User: The target is a DUF1326 domain-containing protein from Pseudomonadota, and the binder is a nanobody.

Target sequence: MAEKHNWQLNGTYFETCNCETACPCVWFNPPSEGDCKLFIAWHIDTGHFNDIPLEDLNVGLACFSPGHMKDGNWQVALYLDERANQAQQEALTTIYGGKVGGHLAVLMSFVGEVLGVKTVPMEYKEEGKKRSLVIPHIAAAEIEAIEGTSGREATITNPPLCVVPSHPAVVARSKKYTYQDFTFNWEISDRNGYFSPFTYQP

Starting design: QWQLVESGGGLVQAGGSLRLSCTASGFSVKDYNSGWYRQTAGNEREWVAFINPGGNTNYADSVKGRFTISRDNAKNTVYLQMNSLKPEDTAVYYCAAVDLDRDGFSWGQGTPVTVSS

In silico complex, binder last:
Amino acid sequence: MAEKHNWQLNGTYFETCNCETACPCVWFNPPSEGDCKLFIAWHIDTGHFNDIPLEDLNVGLACFSPGHMKDGNWQVALYLDERANQAQQEALTTIYGGKVGGHLAVLMSFVGEVLGVKTVPMEYKEEGKKRSLVIPHIAAAEIEAIEGTSGREATITNPPLCVVPSHPAVVARSKKYTYQDFTFNWEISDRNGYFSPFTYQP
Amino acid sequence: QWQLVESGGGLVQAGGSLRLSCTASGFSVKDYNSGWYRQTAGNEREWVAFINPGGNTNYADSVKGRFTISRDNAKNTVYLQMNSLKPEDTAVYYCAAVDLDRDGFSWGQGTPVTVSS
């Protein structure tokens, strides 16, 4: 039986994958390599789940899609910041499990298998045009915005397959993207990335 | 305009079966995740089952082994076969489809299901 919950998350989102920049998948074009090897990072600037504060926590998601992301059947692993206490971990698992609506309910509707949920150390950094998240021994993702016309950031707005709802996404390229956990081991660079603010709520 | 119309709800004895149907217009069910939620009075809608464009299906733990979701692309219809019904399955059942343009779901009006003991 699902209870009503008052929650909101605001912060910084970034992703990187194995497709070319800018990712053809967001336009419903075929993925560059036929599959998608995606890592998503969220840094929560402000947020809560009922009375439980969630600010300054990080969440990571590794995702393998055997075909186009829109077709689903994703294998995913969820990574929760080890600084989260038990109540915060339960709140994040509930939200990111898609159990309380919002964008993450939409995202989780594509999942075919959850490989695991792990509580791990994470180091998030944001510096100008750069975003990075490191999970020791598991993941390193670093992206940098590409230079658009007149030295400004290039963005996409309202693509058919939403990157982040209600925000333009800055187009970026990976400097480094490695992931090793479960049966996956991939090393990628100079491929698609996006970053944006995010606001999630029910 | 996307529309979803549910049918097949009603009153059934515990242990019985019902088949719910959801006919879509304005989009093709083969192209978007679709499925079923249910809601009891005073509670949030609870996820029941999804089917995605690739044909992969997923179920809430409370219904696994008893409910089956399927899709008929030619009729643009999603089905929920509900077997071994329990009084706890009493709810209004809503069809839902992922509407990627709006980062949310499009919903039907709901079809009530009552399982009597």

How does this design sit on the target?

Reply: Every structure and binding outcome here is a computational prediction, not a measurement. Numbering runs sequentially along each chain, without an antibody scheme.

The nanobody lies against a target helix carrying His103, Ala105, Val106, Ser109 and Phe110. It meets that helix with Asn33 in CDR1, Phe50 in CDR2, and Val98, Asp103 and Phe105 in CDR3, while its framework Glu44 contacts the target's N-terminus. This design is the initial reference, the running best against which each trial is compared.

User: What does the replacement of binder Asp103 to Gly do?

Reply: Asp103 hydrogen-bonds to target His103 and rests against it and Pro165. With glycine, predicted affinity falls. The variant cannot be placed reliably, but losing the side chain presumably costs those contacts.

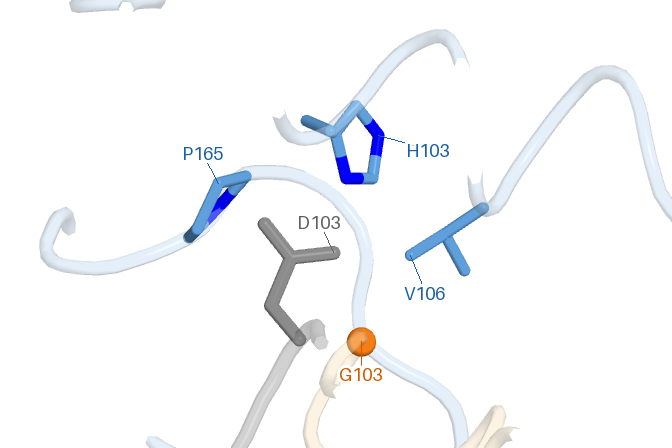
Asp103 to Gly, overlaid on the earlier pose, with the old side chain gray, the new residue orange and target His103, Val106 and Pro165 blue. Dashes in these pictures mark polar contacts in a single prediction; some don't hold up in repeat predictions, and the text doesn't count them.

User: And Pro53 to His, in CDR2?

Reply: The proline only grazes target Lys70 and Asp71. Predicted affinity falls, and there is no dependable pose to explain why.

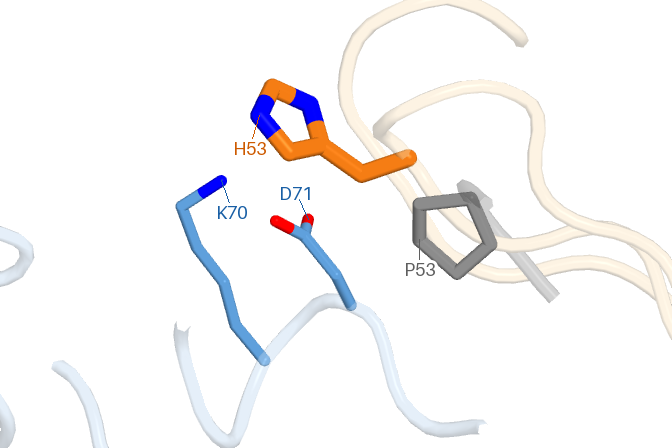
Pro53 to His beside target Lys70 and Asp71.

User: What about Asn33 to Tyr together with Asn52 to Arg?

Reply: Asn33 hydrogen-bonds to target Ser109 and lies against Phe110, while Asn52 in CDR2 brushes target Asp71, Gly72, Asn73 and Phe110. For this pair, predicted affinity falls. The pose is uncertain. The larger side chains may crowd the interface, but neither can be blamed alone.

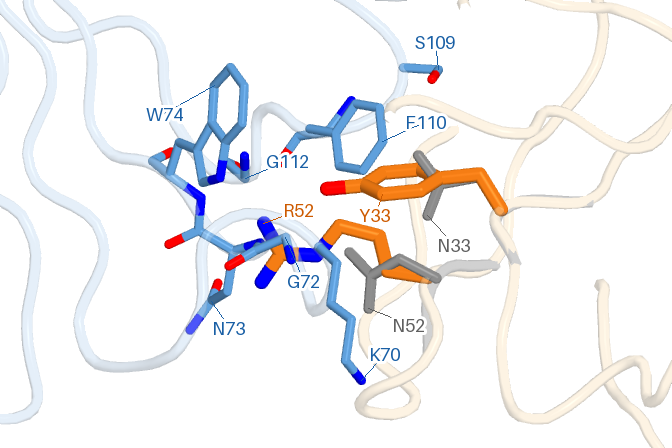
Asn33 to Tyr and Asn52 to Arg, overlaid on the earlier pose, near target Asn73, Ser109 and Phe110.

User: How does Asp103 to Phe fare?

Reply: This replaces the hydrogen-bonding partner of target His103, and predicted affinity falls. No trustworthy pose emerges, though a phenyl ring cannot supply that bond.

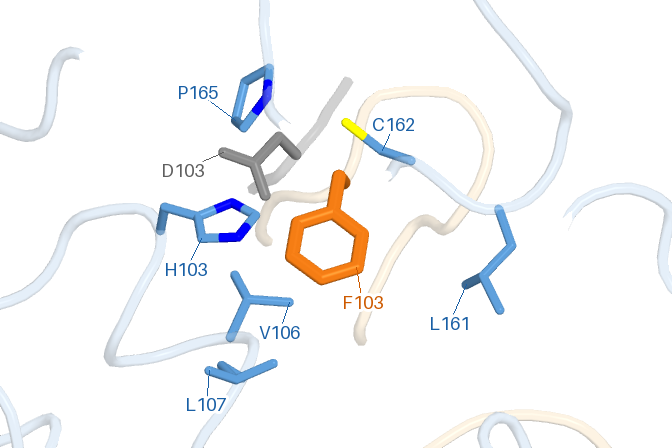
Asp103 to Phe near target His103, Leu161 and Pro165.

User: And Asp103 to Tyr?

Reply: The same contacts with target His103 and Pro165 are at stake. Again predicted affinity falls. The placement is unresolved, but a bulky phenol may be a poor substitute for a short carboxylate.

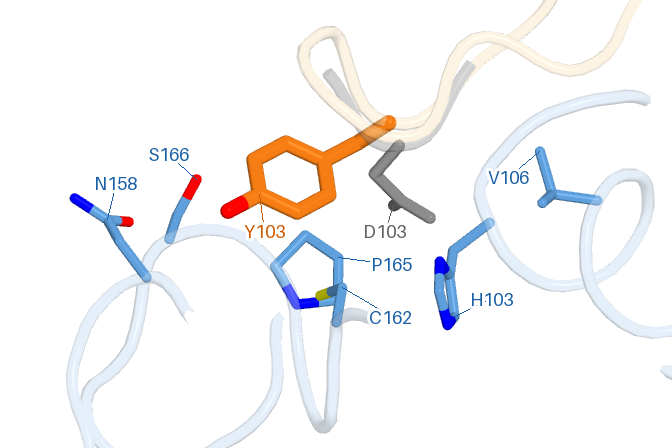
Asp103 to Tyr near target His103, Cys162 and Pro165.

User: What happens with Phe50 to Tyr?

Reply: Phe50 leans on target Ser109. Predicted affinity is about unchanged, so the reference stands. Tyrosine only skims Ser109, binder Asn56 loses its packing against target Asn73, and binder Asn58 loses its hydrogen bond to the target Val111 backbone. Those contacts may contribute little.

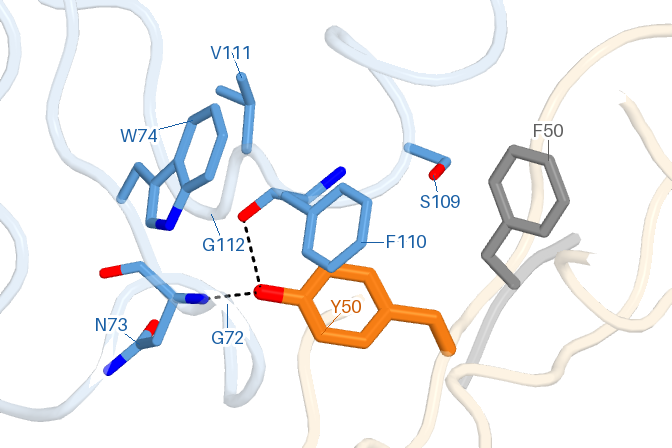
Phe50 to Tyr near target Asn73, Ser109 and Val111.

User: What about Gly104 to Thr, in CDR3?

Reply: Gly104 makes marginal contact with target Val106. Predicted affinity rises, and the Thr104 variant becomes the reference. Threonine also just grazes Val106, and binder Asn58 loses its bond to target Val111, so the contacts do not explain the gain. Threonine might restrict the loop's flexibility.

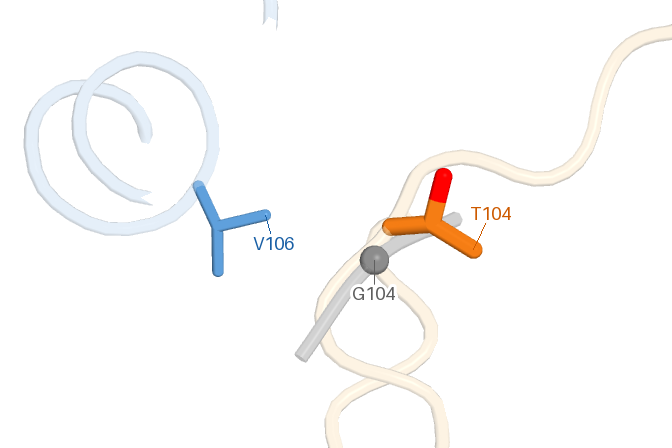
Gly104 to Thr beside target Val106.

User: What does Asn56 to Gly do?

Reply: This CDR2 asparagine rests against target Asn73. Predicted affinity holds steady, and the replacement is not kept. Glycine hardly reaches Asn73, but binder Asn33 gains packing against target Ser109, while binder Asn52 meets target Gly72 and hydrogen-bonds to the Ser109 backbone. These gains may offset the loss.

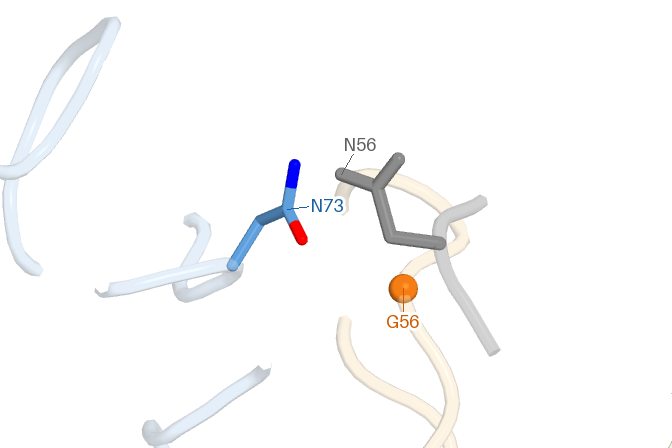
Asn56 to Gly beside target Asn73.

User: And Asn58 to His, also in CDR2?

Reply: In the reference, Asn58 sits against target Gly112. Predicted affinity stays level, so asparagine remains. Histidine keeps that contact and adds target Asn73, apparently to little benefit.

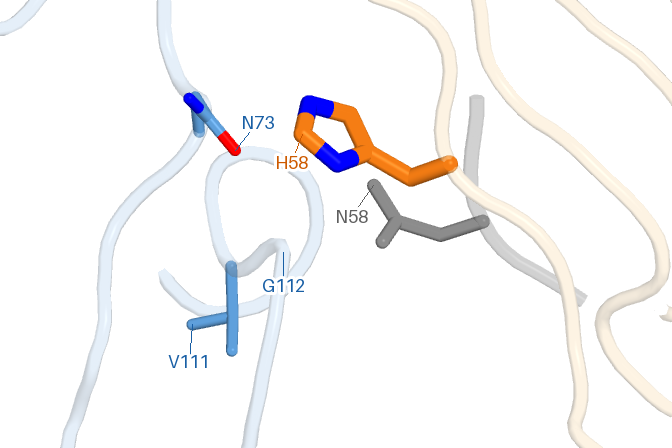
Asn58 to His near target Asn73, Val111 and Gly112.

User: How does the trial of Asn56 to Phe with Asp103 to Lys go?

Reply: Asn56 contacts target Asn73, and Asp103 engages target His103 and Pro165. Predicted affinity falls sharply, with no reliable pose. Reversing the charge beside the histidine could hurt, but its effect cannot be separated from that of the phenylalanine.

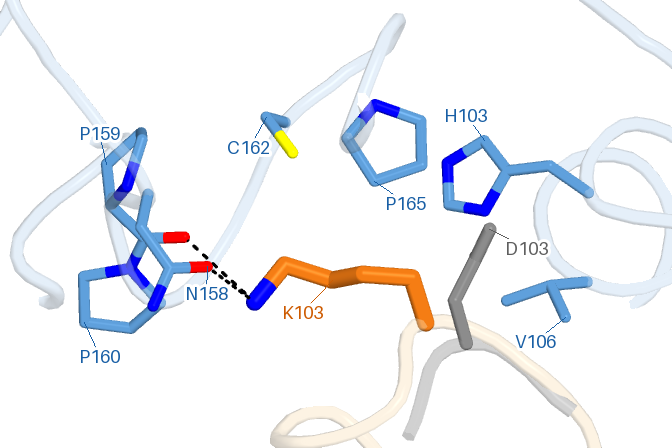
Asp103 to Lys near target His103 and Pro165.

User: What about Pro53 to Arg with Leu100 to Met?

Reply: Pro53 now rests on target Asp71, and Leu100 in CDR3 lies against target Phe110 and Leu161. Here predicted affinity falls. Arginine presses against target Lys70, bringing like charges together, and methionine retains only Phe110. Either effect could outweigh the gains elsewhere: binder Glu44 meets target His5, and binder Asn58 recovers its bond to target Val111.

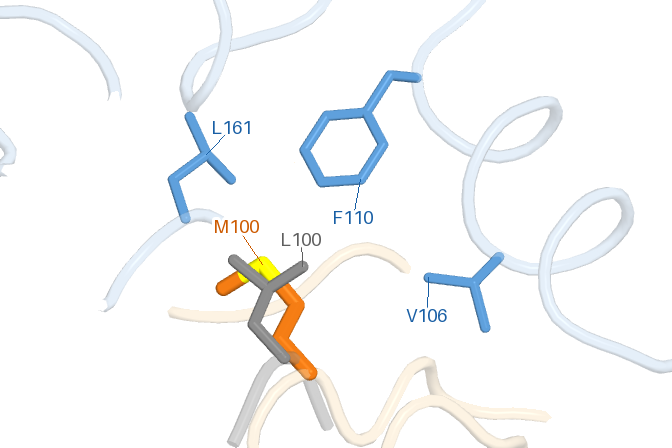
Leu100 to Met near target Val106, Phe110 and Leu161.

User: And Pro53 to Ile with Asn56 to Gly?

Reply: The old residues contact target Asp71 and Asn73, respectively. Predicted affinity rises substantially, and both replacements join Thr104 in the reference. Isoleucine keeps the Asp71 contact, while glycine scarcely meets Asn73. Binder Asn33, Glu44 and Phe50 gain packing against target Ser109, Lys4 and Met108, respectively. Since Gly56 alone makes little difference, Ile53 probably matters, by itself or with the glycine, perhaps by letting CDR2 settle more favorably.

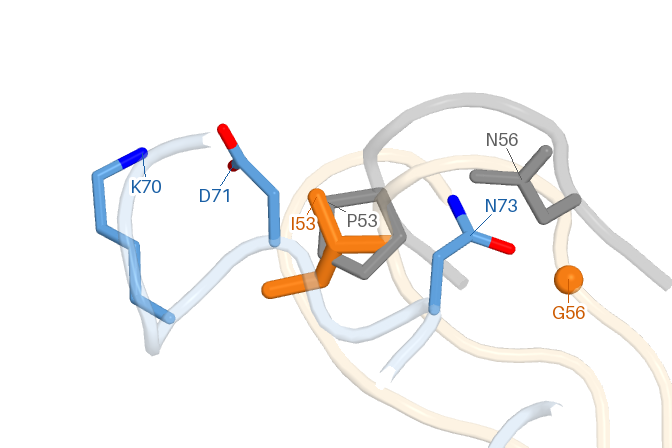
Pro53 to Ile and Asn56 to Gly near target Lys70, Asp71 and Asn73.

User: What comes of Asn33 to Asp with Thr57 to Asp?

Reply: Asn33 hydrogen-bonds to the side chain and backbone of target Ser109 and nestles against it and Phe110. Thr57 in CDR2 brushes target Gly112. Predicted affinity falls. The binder adopts a different pose, with Asp33 against target Val106 and Asp57 grazing Ser109. Losing the amide's hydrogen-bond donor may contribute, as may either new charge.

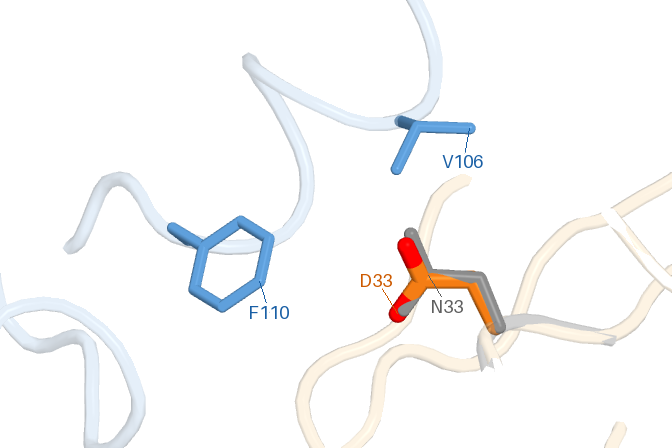
Asn33 to Asp near target Val106 and Phe110, with the old binder overlaid on the new pose.

User: What does Asp103 to Tyr do in this reference?

Reply: Asp103 still bonds to target His103 and touches Pro165. Predicted affinity falls in this setting too. Tyrosine contacts target His103 and Cys162 and bonds to the Cys162 backbone. That seems not to repay the lost His103 bond and Pro165 contact, or binder Val98 losing its packing against target Val106.

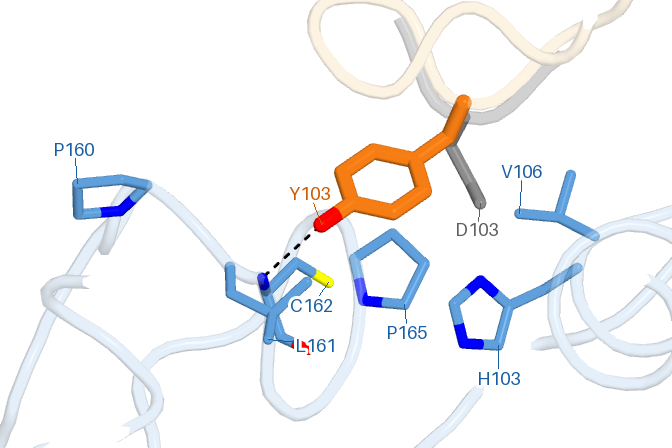
Asp103 to Tyr near target His103, Val106 and Cys162.

User: How about Leu100 to Phe with Asp103 to Ser?

Reply: Leu100 spans target Phe110 and Leu161, while Asp103 holds target His103 and Pro165. Predicted affinity falls steeply. Phenylalanine contacts only Phe110. Serine keeps the His103 bond and Pro165 contact but no longer packs against the histidine. The hydrogen bond alone appears insufficient, though either replacement could be responsible.

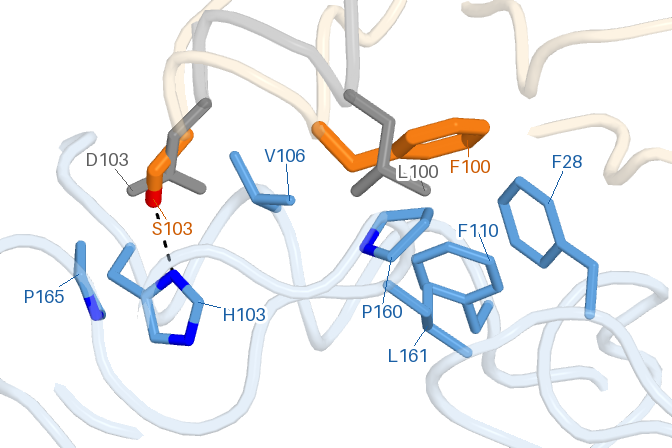
Leu100 to Phe and Asp103 to Ser near target His103, Phe110, Leu161 and Pro165.

User: And Gly56 to Thr with Asp103 to Ala?

Reply: Gly56 is just within reach of target Asn73, and Asp103 has its contacts with target His103 and Pro165. Predicted affinity falls a long way, and no credible pose results. Removing the carboxylate is a plausible cause, but the threonine may also matter.

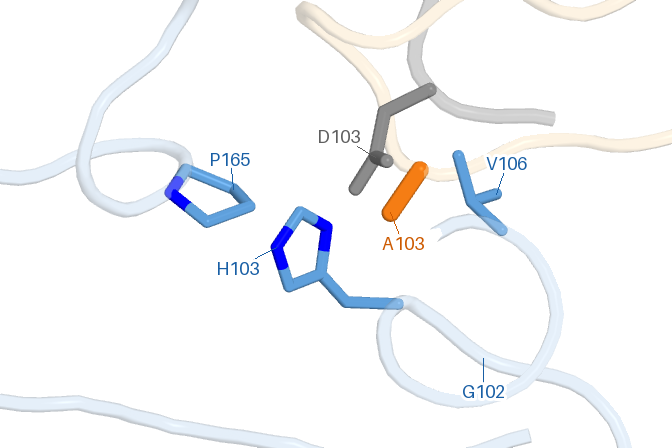
Asp103 to Ala near target His103, Val106 and Pro165.

User: Which design ranks highest, and what does this target want?

Reply: The variant combining Pro53 to Ile, Asn56 to Gly and Gly104 to Thr ranks highest, with a confidently modelled interface and predicted affinity far above the start.

Its sequence: QWQLVESGGGLVQAGGSLRLSCTASGFSVKDYNSGWYRQTAGNEREWVAFINIGGGTNYADSVKGRFTISRDNAKNTVYLQMNSLKPEDTAVYYCAAVDLDRDTFSWGQGTPVTVSS

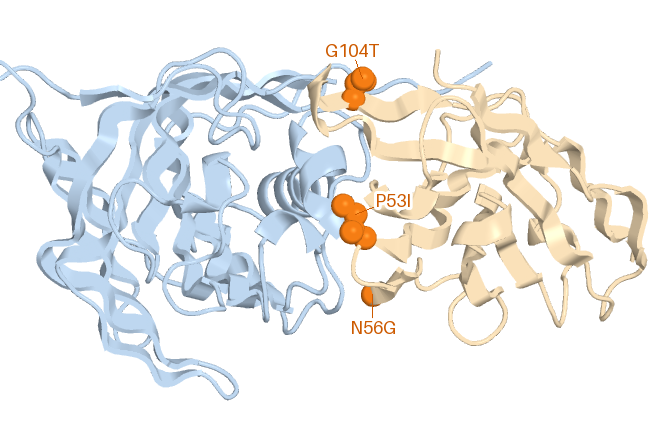
The whole final complex, with the target pale blue, the binder pale orange and side chains that differ from the start as orange spheres.

The predictions favor compact polar side chains at two binder positions: Asn33, bonding to target Ser109, and Asp103, bonding to target His103. Every variant replacing either ranks lower, though only Asp103 is tested alone. Hydrophobic binder residues Phe50, Val98, Leu100 and Phe105 cover the target helix, with Leu100 also reaching target Leu161.

In CDR2, Asn52 bonds to the backbone of target Asn73 and Phe110, and Gly54 to that of target Asp71. Framework Gly42 and Glu44 hold the target's N-terminus. The predictions also favor binder Ile53 paired with Gly56, and threonine over glycine at 104.

They argue against glycine or aromatic rings at binder position 103 and histidine at 53. Paired replacements suggest, less firmly, avoiding positive charge beside target Lys70 and side chains at binder position 100 that give up target Leu161.